The target is an anti-sigma factor antagonist from an unclassified Candidatus Omnitrophota bacterium, and the sequence used here may be only one domain of it. Proteins of this family typically help bacteria control which genes are transcribed. The binder is a nanobody, a single antibody domain that usually makes contact through three loops, CDR1, CDR2 and CDR3. Every structure and every verdict on binding below is computed; none of it has been measured.

Target sequence: MKIRQSDINGIKVLDVEGDVNMDNSQELRAVLKQLVKDGVKKLLVDLSGSNYIDSSCLATFIEMRKKMNEIDGNIYISSVSGKVKGIFEVSKVDTLFKIFSSKKEALEQI

Starting nanobody: QVQLQESGGGLVQPGGSLRLSCAASGLTFSNAFLSWYRQAPGKERELVATTFTGGDVTQYADSVKGRFTISRDNAKNTVSLQMNSLKPEDTAVYYCNLLRLANYEYYNYWGQGTQVTVSS

Predicted structure:
Amino acid sequence: MKIRQSDINGIKVLDVEGDVNMDNSQELRAVLKQLVKDGVKKLLVDLSGSNYIDSSCLATFIEMRKKMNEIDGNIYISSVSGKVKGIFEVSKVDTLFKIFSSKKEALEQI
Amino acid sequence: QVQLQESGGGLVQPGGSLRLSCAASGLTFSNAFLSWYRQAPGKERELVATTFTGGDVTQYADSVKGRFTISRDNAKNTVSLQMNSLKPEDTAVYYCNLLRLANYEYYNYWGQGTQVTVSS
């Protein structure tokens, strides 16, 4: 799994490449926790490069949503496709987040 | 086979309290979301509360925040929903849900539901 960071129009963007599983989900968690500590208020996680996320990853997104809300920030998700889209829909995680079809759409609306 | 059984539903007056319980058999809780959903007549099933077995990850629907508390007891393999200050709009069938996504395996189990009716 690879995580790339960028800043676009005041939005911190994380591009996640590869599967997020029990062996590597703590790496993503650590990155997200540091961004909250740094005071990031607009965070977009793009999943276009990911074909699988596990329950630990979903739990991390929920935890980070709570932490971001505590500092008046927001976390957004984009480019959920394939099996990842099915996971979000069945788990109802999609009811907790604004999920955009693409990174471009997300950046235009945030 | 994993089976979920809800209990604790019933008829209660507005402002009252109920405690729902959900017992799992067929596996212990591990890397799973444990959730309560509800469905009122003529409405879609909606998430009420969720918690994760491996951490302090708890979320509530806005309509129940401050009134409902989800909790779990790993030793009893149960998840509970304490419902206080109940309102007529809380009337619904409440469902327990277990969702586990691990090792590229998907498990999504539902209980049969328990009726909660809030009426004077």

Residues are numbered sequentially along each chain as shown, not by an antibody scheme. In its predicted pose, the starting design sits mainly on target helix residues from S55 to R65 and from K83 to L96, and on the nearby loop residues D19 and Y52 to D54. From CDR1, F33 packs against the target's S55, L58, A59 and I62. From CDR2, F52 and V57 cover A59 and its neighbors, while Q59 hydrogen-bonds to R65. CDR3 brings L99 to S91, L101 to D54, S55 and I87, Y104 to D19 and Y52, and Y106 to V90. Each round below makes one change to the best design so far, called the reference.

The first round is F33W, in CDR1. This change within the binding region of the nanobody is predicted to disfavor binding to the target. F33 starts out packed on the target's S55, L58, A59 and I62, but with tryptophan the model gives no pose reliable enough to read. Tryptophan is also aromatic and mostly apolar, so its extra bulk is the likelier problem. The starting design stays the reference.

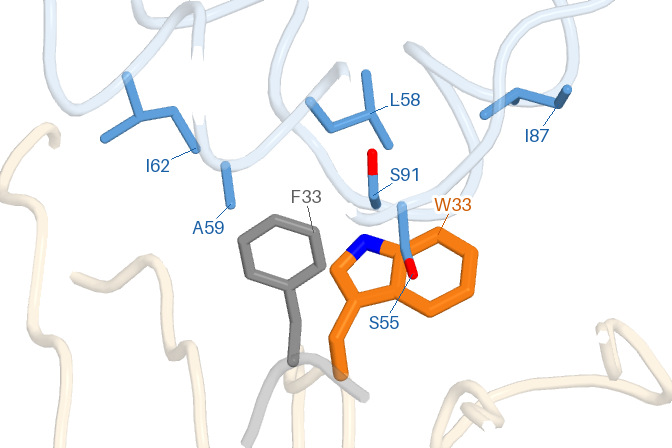
F33W, with the old side chain in gray, the new one in orange and target residues including S55, L58, A59 and I62 in blue. These views use one predicted model apiece and draw its polar contacts as dashes; only those that persist from model to model count as bonds in the text.

The next round is Y106R, in CDR3. Applied to the reference, it is predicted to favor binding. Both side chains pack on the target's V90, so the local contact does not explain the gain. The whole pose shifts: F33 reaches S91 and V93 but leaves A59, while Y37 loses K92 and F52 loses S55. Y106R is carried forward.

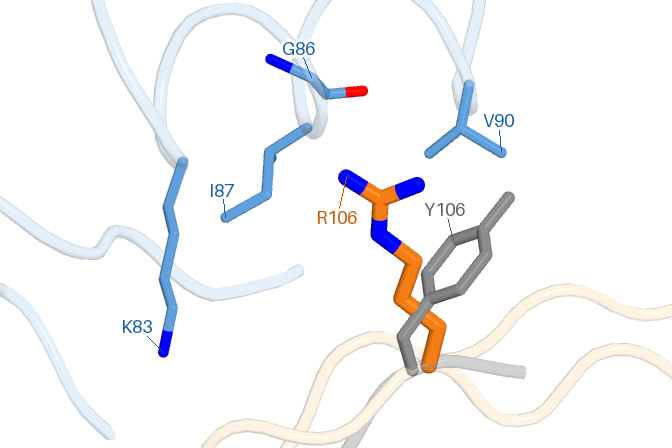
Y106R beside the target's K83, G86, I87 and V90.

Next comes Y104V, also in CDR3. Under this change, interaction with the target is predicted to be strongly disfavored. In the reference, the Y104 side chain hydrogen-bonds to the target's D19 and N21 and packs on D19 and Y52, and its backbone hydrogen-bonds to Y52. Valine yields no dependable pose. It has neither a ring nor a hydroxyl, which probably costs both the packing and the polar contacts. The reference stands.

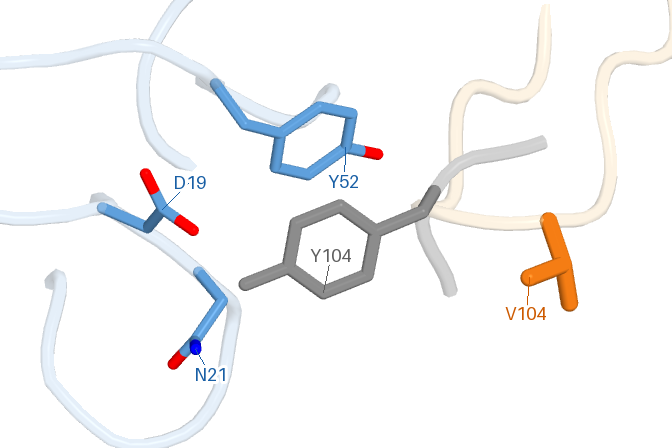
Y104V beside the target's D19, N21 and Y52.

F33Y returns to CDR1 and adds just a hydroxyl to the ring. Its predicted consequence for complex formation with the target is a loss. F33 now packs on the target's S55, L58, I62, S91 and V93, and the tyrosine version has no trustworthy pose to compare. A likely reason is that the added polar group sits poorly among mostly apolar neighbors. The reference is unchanged.

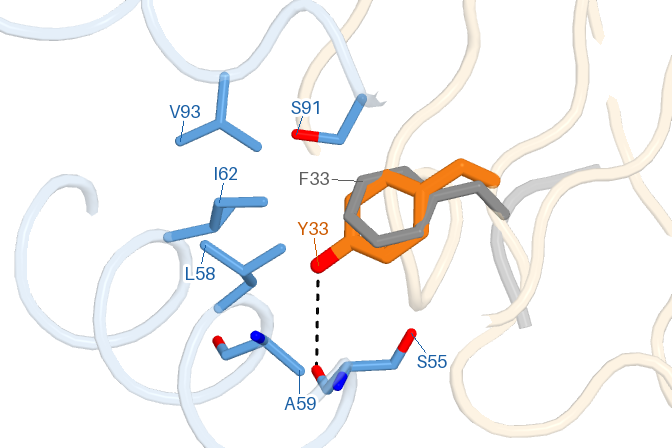
F33Y beside target residues including S55, L58, I62, S91 and V93.

L101G strips the side chain from a central CDR3 position. Within the binding region, this change is predicted to strongly disfavor binding to the target. L101 packs on the target's D54, S55 and I87, while its backbone hydrogen-bonds to S55. With glycine, no confident arrangement emerges. Glycine could still offer its backbone, so the missing apolar side chain is the probable cost. L101 stays.

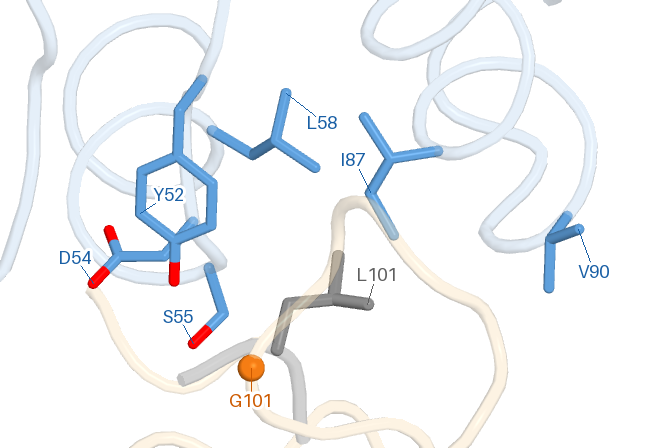
L101G beside target residues including D54, S55 and I87.

Y104F removes only the hydroxyl from Y104. Applied to the reference, it is predicted to disfavor binding. The phenylalanine still packs on the target's Y52, but the hydrogen bonds to D19 and N21 disappear, along with the packing on D19 and the backbone bond to Y52. Some contacts made by N31, F33 and T53 go too. The hydroxyl seems to matter, though the ring alone keeps part of the contact. Y104 stays.

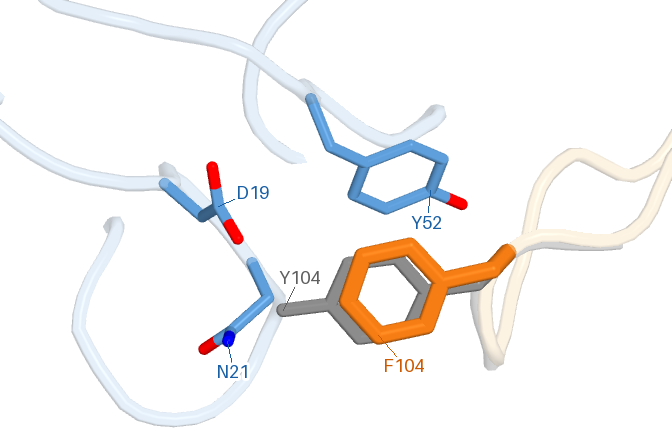
Y104F beside the target's D19, N21 and Y52.

F52L moves to CDR2. Under this change, interaction with the target is predicted to be disfavored. In the reference, F52 packs on the target's I62, and the leucine version gives no pose that can be relied on. Leucine is just as apolar, so the loss of the broad aromatic ring is the likelier cause. The reference keeps F52.

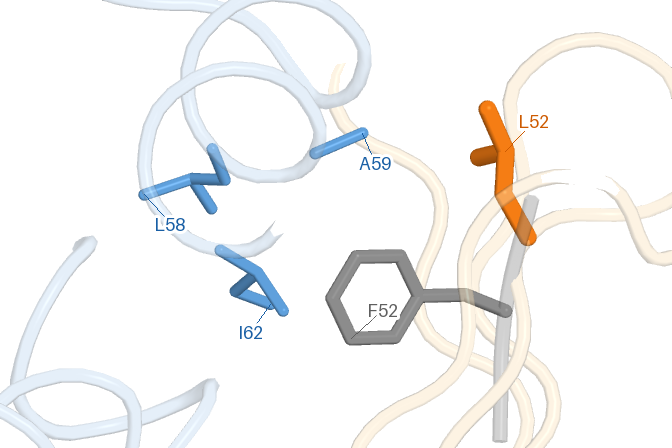
F52L beside the target's L58, A59 and I62.

F52M tries a longer, flexible apolar chain at the same spot. Its predicted consequence for complex formation is again a loss. Methionine packs on the target's A59 instead of I62, and N31 gives up its contact with S56. The side chain still finds an apolar neighbor, so what it lacks may once more be the ring. F52 stays.

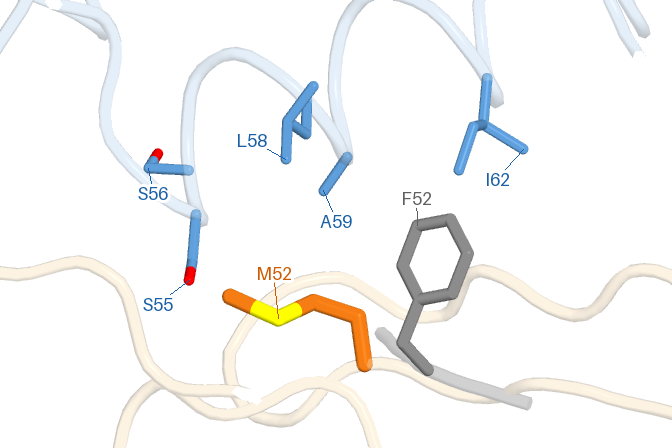
F52M beside target residues including S56, A59 and I62.

L101T puts a small, partly polar side chain at the CDR3 center. Within the binding region, it is predicted to strongly disfavor binding to the target. The leucine's packing on the target's D54, S55 and I87 has no readable counterpart, because the model does not settle on a confident pose. Threonine is smaller and more polar than leucine, which probably suits the spot by I87 poorly. The reference is kept.

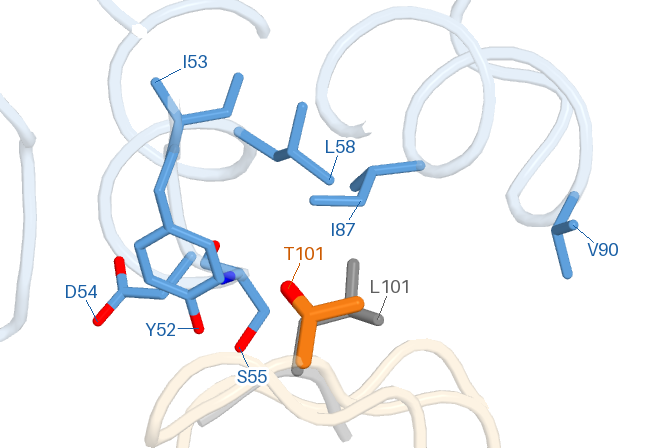
L101T beside target residues including Y52, D54, S55 and I87.

F52R places a positive charge in CDR2. Applied to the reference, it is predicted to strongly disfavor binding. F52 packs on the target's I62, and the arginine version has no pose firm enough to interpret. A charged group is a poor replacement for a greasy ring against isoleucine, which may explain why the loss is larger than with leucine or methionine. F52 remains.

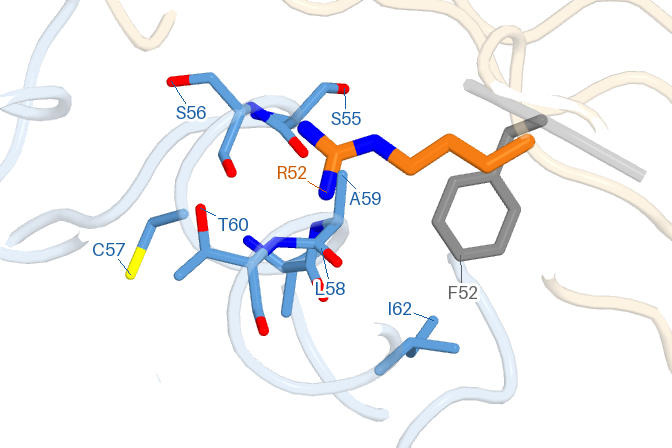
F52R laid onto the earlier design's pose, with target residues including S55, A59 and I62.

Y104L replaces the CDR3 tyrosine with an aliphatic side chain. Under this change, interaction with the target is predicted to be strongly disfavored. The tyrosine's hydrogen bonds to the target's D19 and N21 and its packing on D19 and Y52 have no confident replacement. As with valine, an aliphatic chain offers neither ring nor hydroxyl. The reference holds.

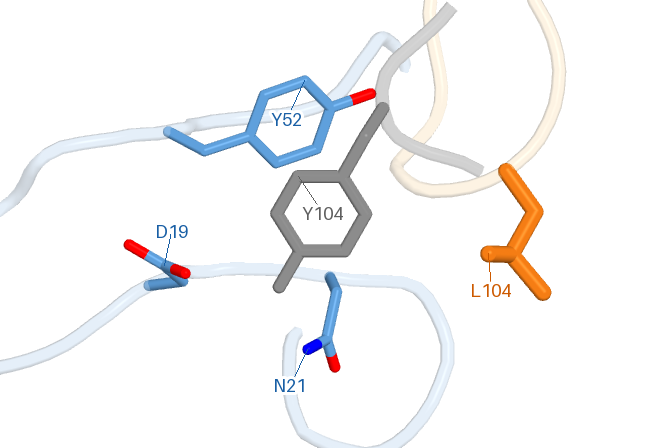
Y104L laid onto the earlier design's pose, beside the target's D19, N21 and Y52.

R106L takes the charge off the position changed earlier in CDR3. Its predicted consequence for complex formation is no real difference. Leucine packs on the target's V90, just as arginine does. The pose shifts again: F33 and V57 gain A59 and F52 gains S55, while F33 loses S91 and V93 and N31 loses S56. The arginine's charge appears not to be essential. With no gain, R106 stays in the reference.

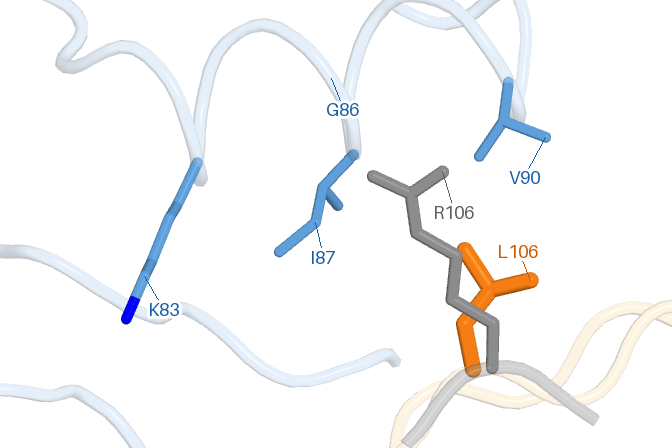
R106L beside the target's K83, G86, I87 and V90.

L99E brings a negative charge to another CDR3 position. Within the binding region, it is predicted to strongly disfavor binding to the target. L99 packs on the target's V90 and S91, and with glutamate no credible pose is found. A charged group against V90 is probably costly where an apolar one fits. L99 stays.

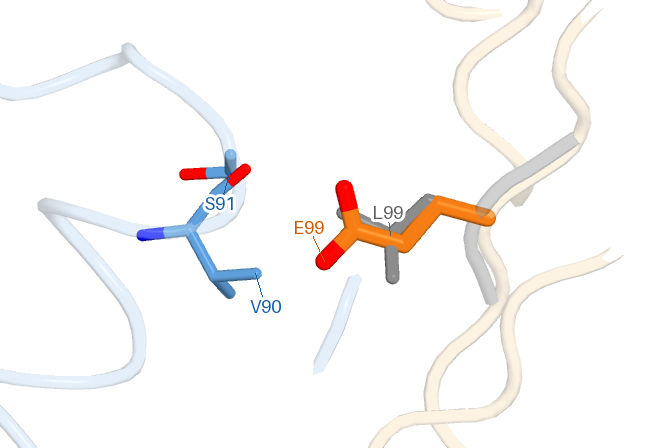
L99E laid onto the earlier design's pose, beside the target's V90 and S91.

F33K swaps the CDR1 ring for a charged chain. Applied to the reference, it is predicted to strongly disfavor binding. F33 packs on the target's S55, L58, I62, S91 and V93, and the lysine version gives no confident pose. Placing a positive charge among L58, I62 and V93 is the likely difficulty. F33 is retained.

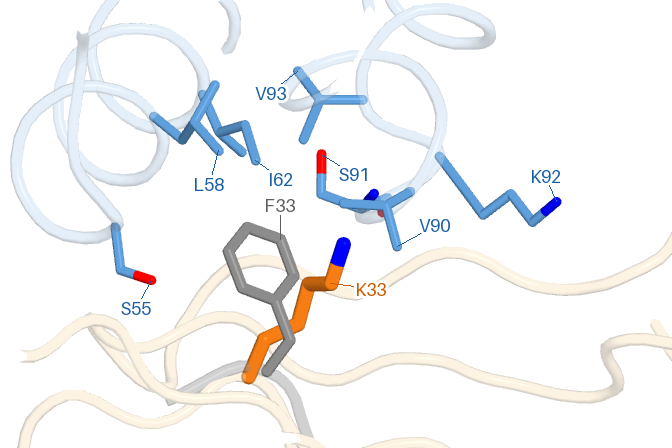
F33K laid onto the earlier design's pose, with target residues including S55, L58, I62 and V93.

L101I rearranges the same number of carbons at the CDR3 center. Under this change, interaction with the target is predicted to be favored. Isoleucine still packs on the target's D54 and I87, gains Y52 and gives up its packing on S55, while both backbone hydrogen bonds to S55 remain. An apolar side chain of similar size plainly suits the site, but the contacts do not show why isoleucine does better than leucine. L101I joins Y106R in the reference.

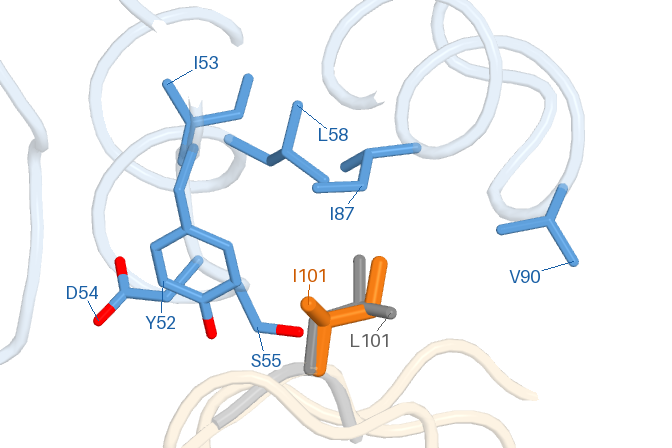
L101I beside target residues including Y52, D54, S55 and I87.

F33M tests a flexible apolar chain in CDR1. Its predicted consequence for complex formation with the target is a loss. Methionine keeps only the packing on the target's L58 and S91, and N31 drops its contacts with S55 and S56, though V57 picks up E63. The smaller set of contacts suggests that methionine does not replace the aromatic ring well. F33 stays.

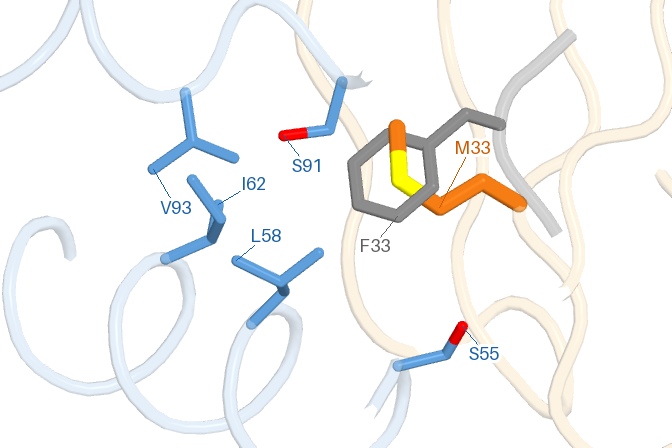
F33M beside the target's S55, L58, I62, S91 and V93.

Y104L appears a second time, now with I101 in the reference. Within the binding region, it is predicted to strongly disfavor binding to the target, as before. The tyrosine's contacts with the target's D19, N21 and Y52 again have no reliable substitute. The change at 101 does not rescue it, and the lack of a polar aromatic group remains the simplest reading. The reference is unchanged.

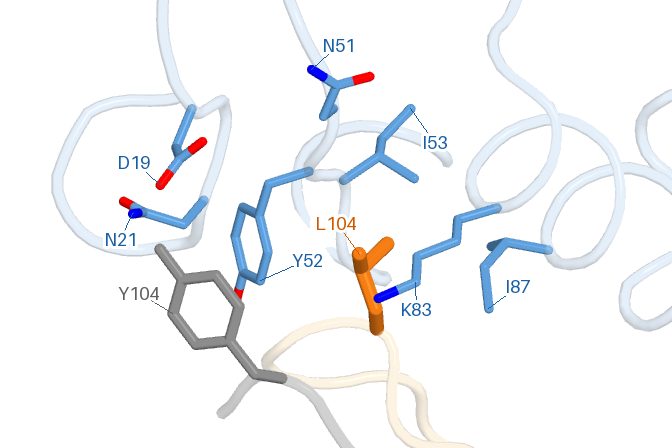
Y104L beside target residues including D19, N21 and Y52.

G55R adds a long, positively charged side chain in CDR2. Applied to the reference, it is predicted to favor binding. G55 makes only marginal contact with the target's I62 and K66. R55 forms a salt bridge with E63, hydrogen-bonds to S56 and T60, and packs on R29 and A59. Its opposite charge to E63 probably outweighs the like charge of nearby R29. The pose also shifts: F33 regains A59, F52 regains S55 and Y37 regains K92, while N31 leaves S55 and S56 and F33 leaves S91. G55R is carried forward.

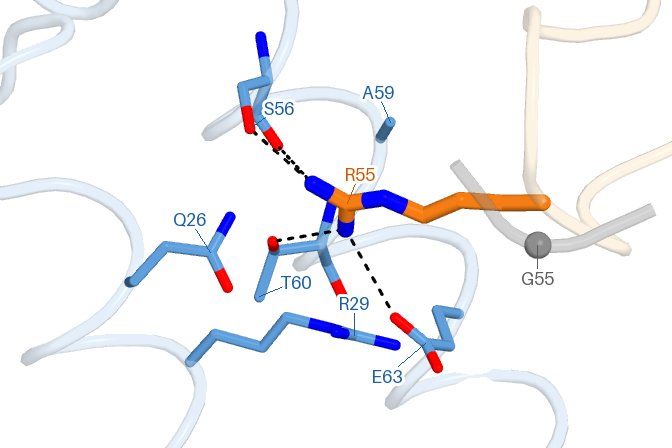
G55R, with the old binder laid onto the new pose, beside target residues including R29, S56, T60 and E63.

L99W enlarges an apolar CDR3 side chain. Under this change, interaction with the target is predicted to be disfavored. Tryptophan keeps the target's V90 and S91 and adds L58, yet L47 loses K92, I101 loses its packing on S55 and A102 loses its backbone hydrogen bond to Y52. The extra bulk may disturb its neighbors more than the added contact helps. L99 stays.

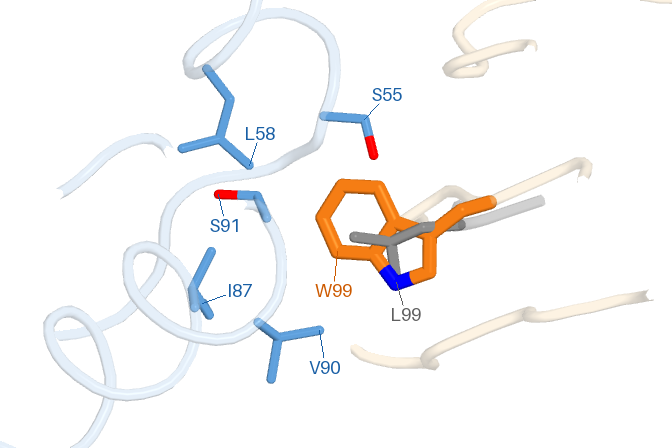
L99W beside target residues including L58, V90 and S91.

The overall best is therefore the starting design with Y106R, L101I and G55R. Together, these changes give a predicted interface that is confident and ranks far better than the start.

Final sequence: QVQLQESGGGLVQPGGSLRLSCAASGLTFSNAFLSWYRQAPGKERELVATTFTGRDVTQYADSVKGRFTISRDNAKNTVSLQMNSLKPEDTAVYYCNLLRIANYERYNYWGQGTQVTVSS

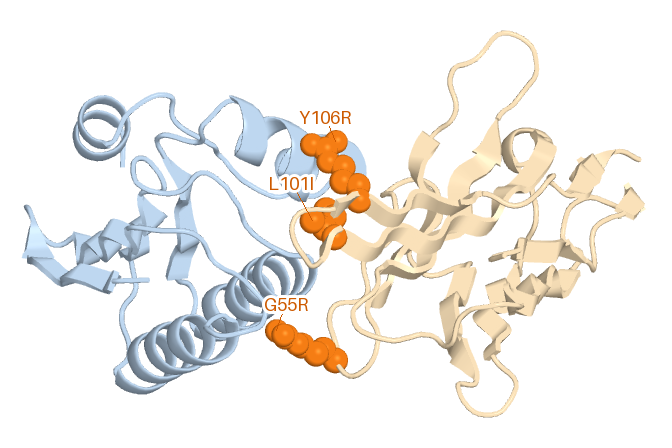
The whole final complex, with the target in pale blue, the binder in pale orange and the side chains that differ from the start as orange spheres.

For this target, the predictions favor a binder with an aromatic, apolar core and polar groups only where they find partners. Binder positions 33 and 52 favor phenylalanine, set against target residues such as S55, A59 and I62. Other apolar side chains lose ground at both, and a positive charge loses far more. At 33, even a larger ring or an added hydroxyl is unfavorable. Position 101 favors a branched apolar side chain near Y52, D54 and I87, with isoleucine ahead of leucine and both glycine and threonine far behind. Position 99 favors leucine on V90 and S91, rather than a negative charge or a much bulkier ring.

Position 104 favors tyrosine, whose ring and hydroxyl both appear to matter beside D19, N21 and Y52. Position 55 favors arginine over glycine, probably because it can pair with E63, although no other side chain is tried there. Position 106 is more tolerant: arginine and leucine come out about equal, arginine ahead of the original tyrosine, for reasons the contacts leave open. What to avoid, on these predictions, is charge against the apolar patches, loss of the ring at 33, 52 or 104, and added bulk at 33 or 99.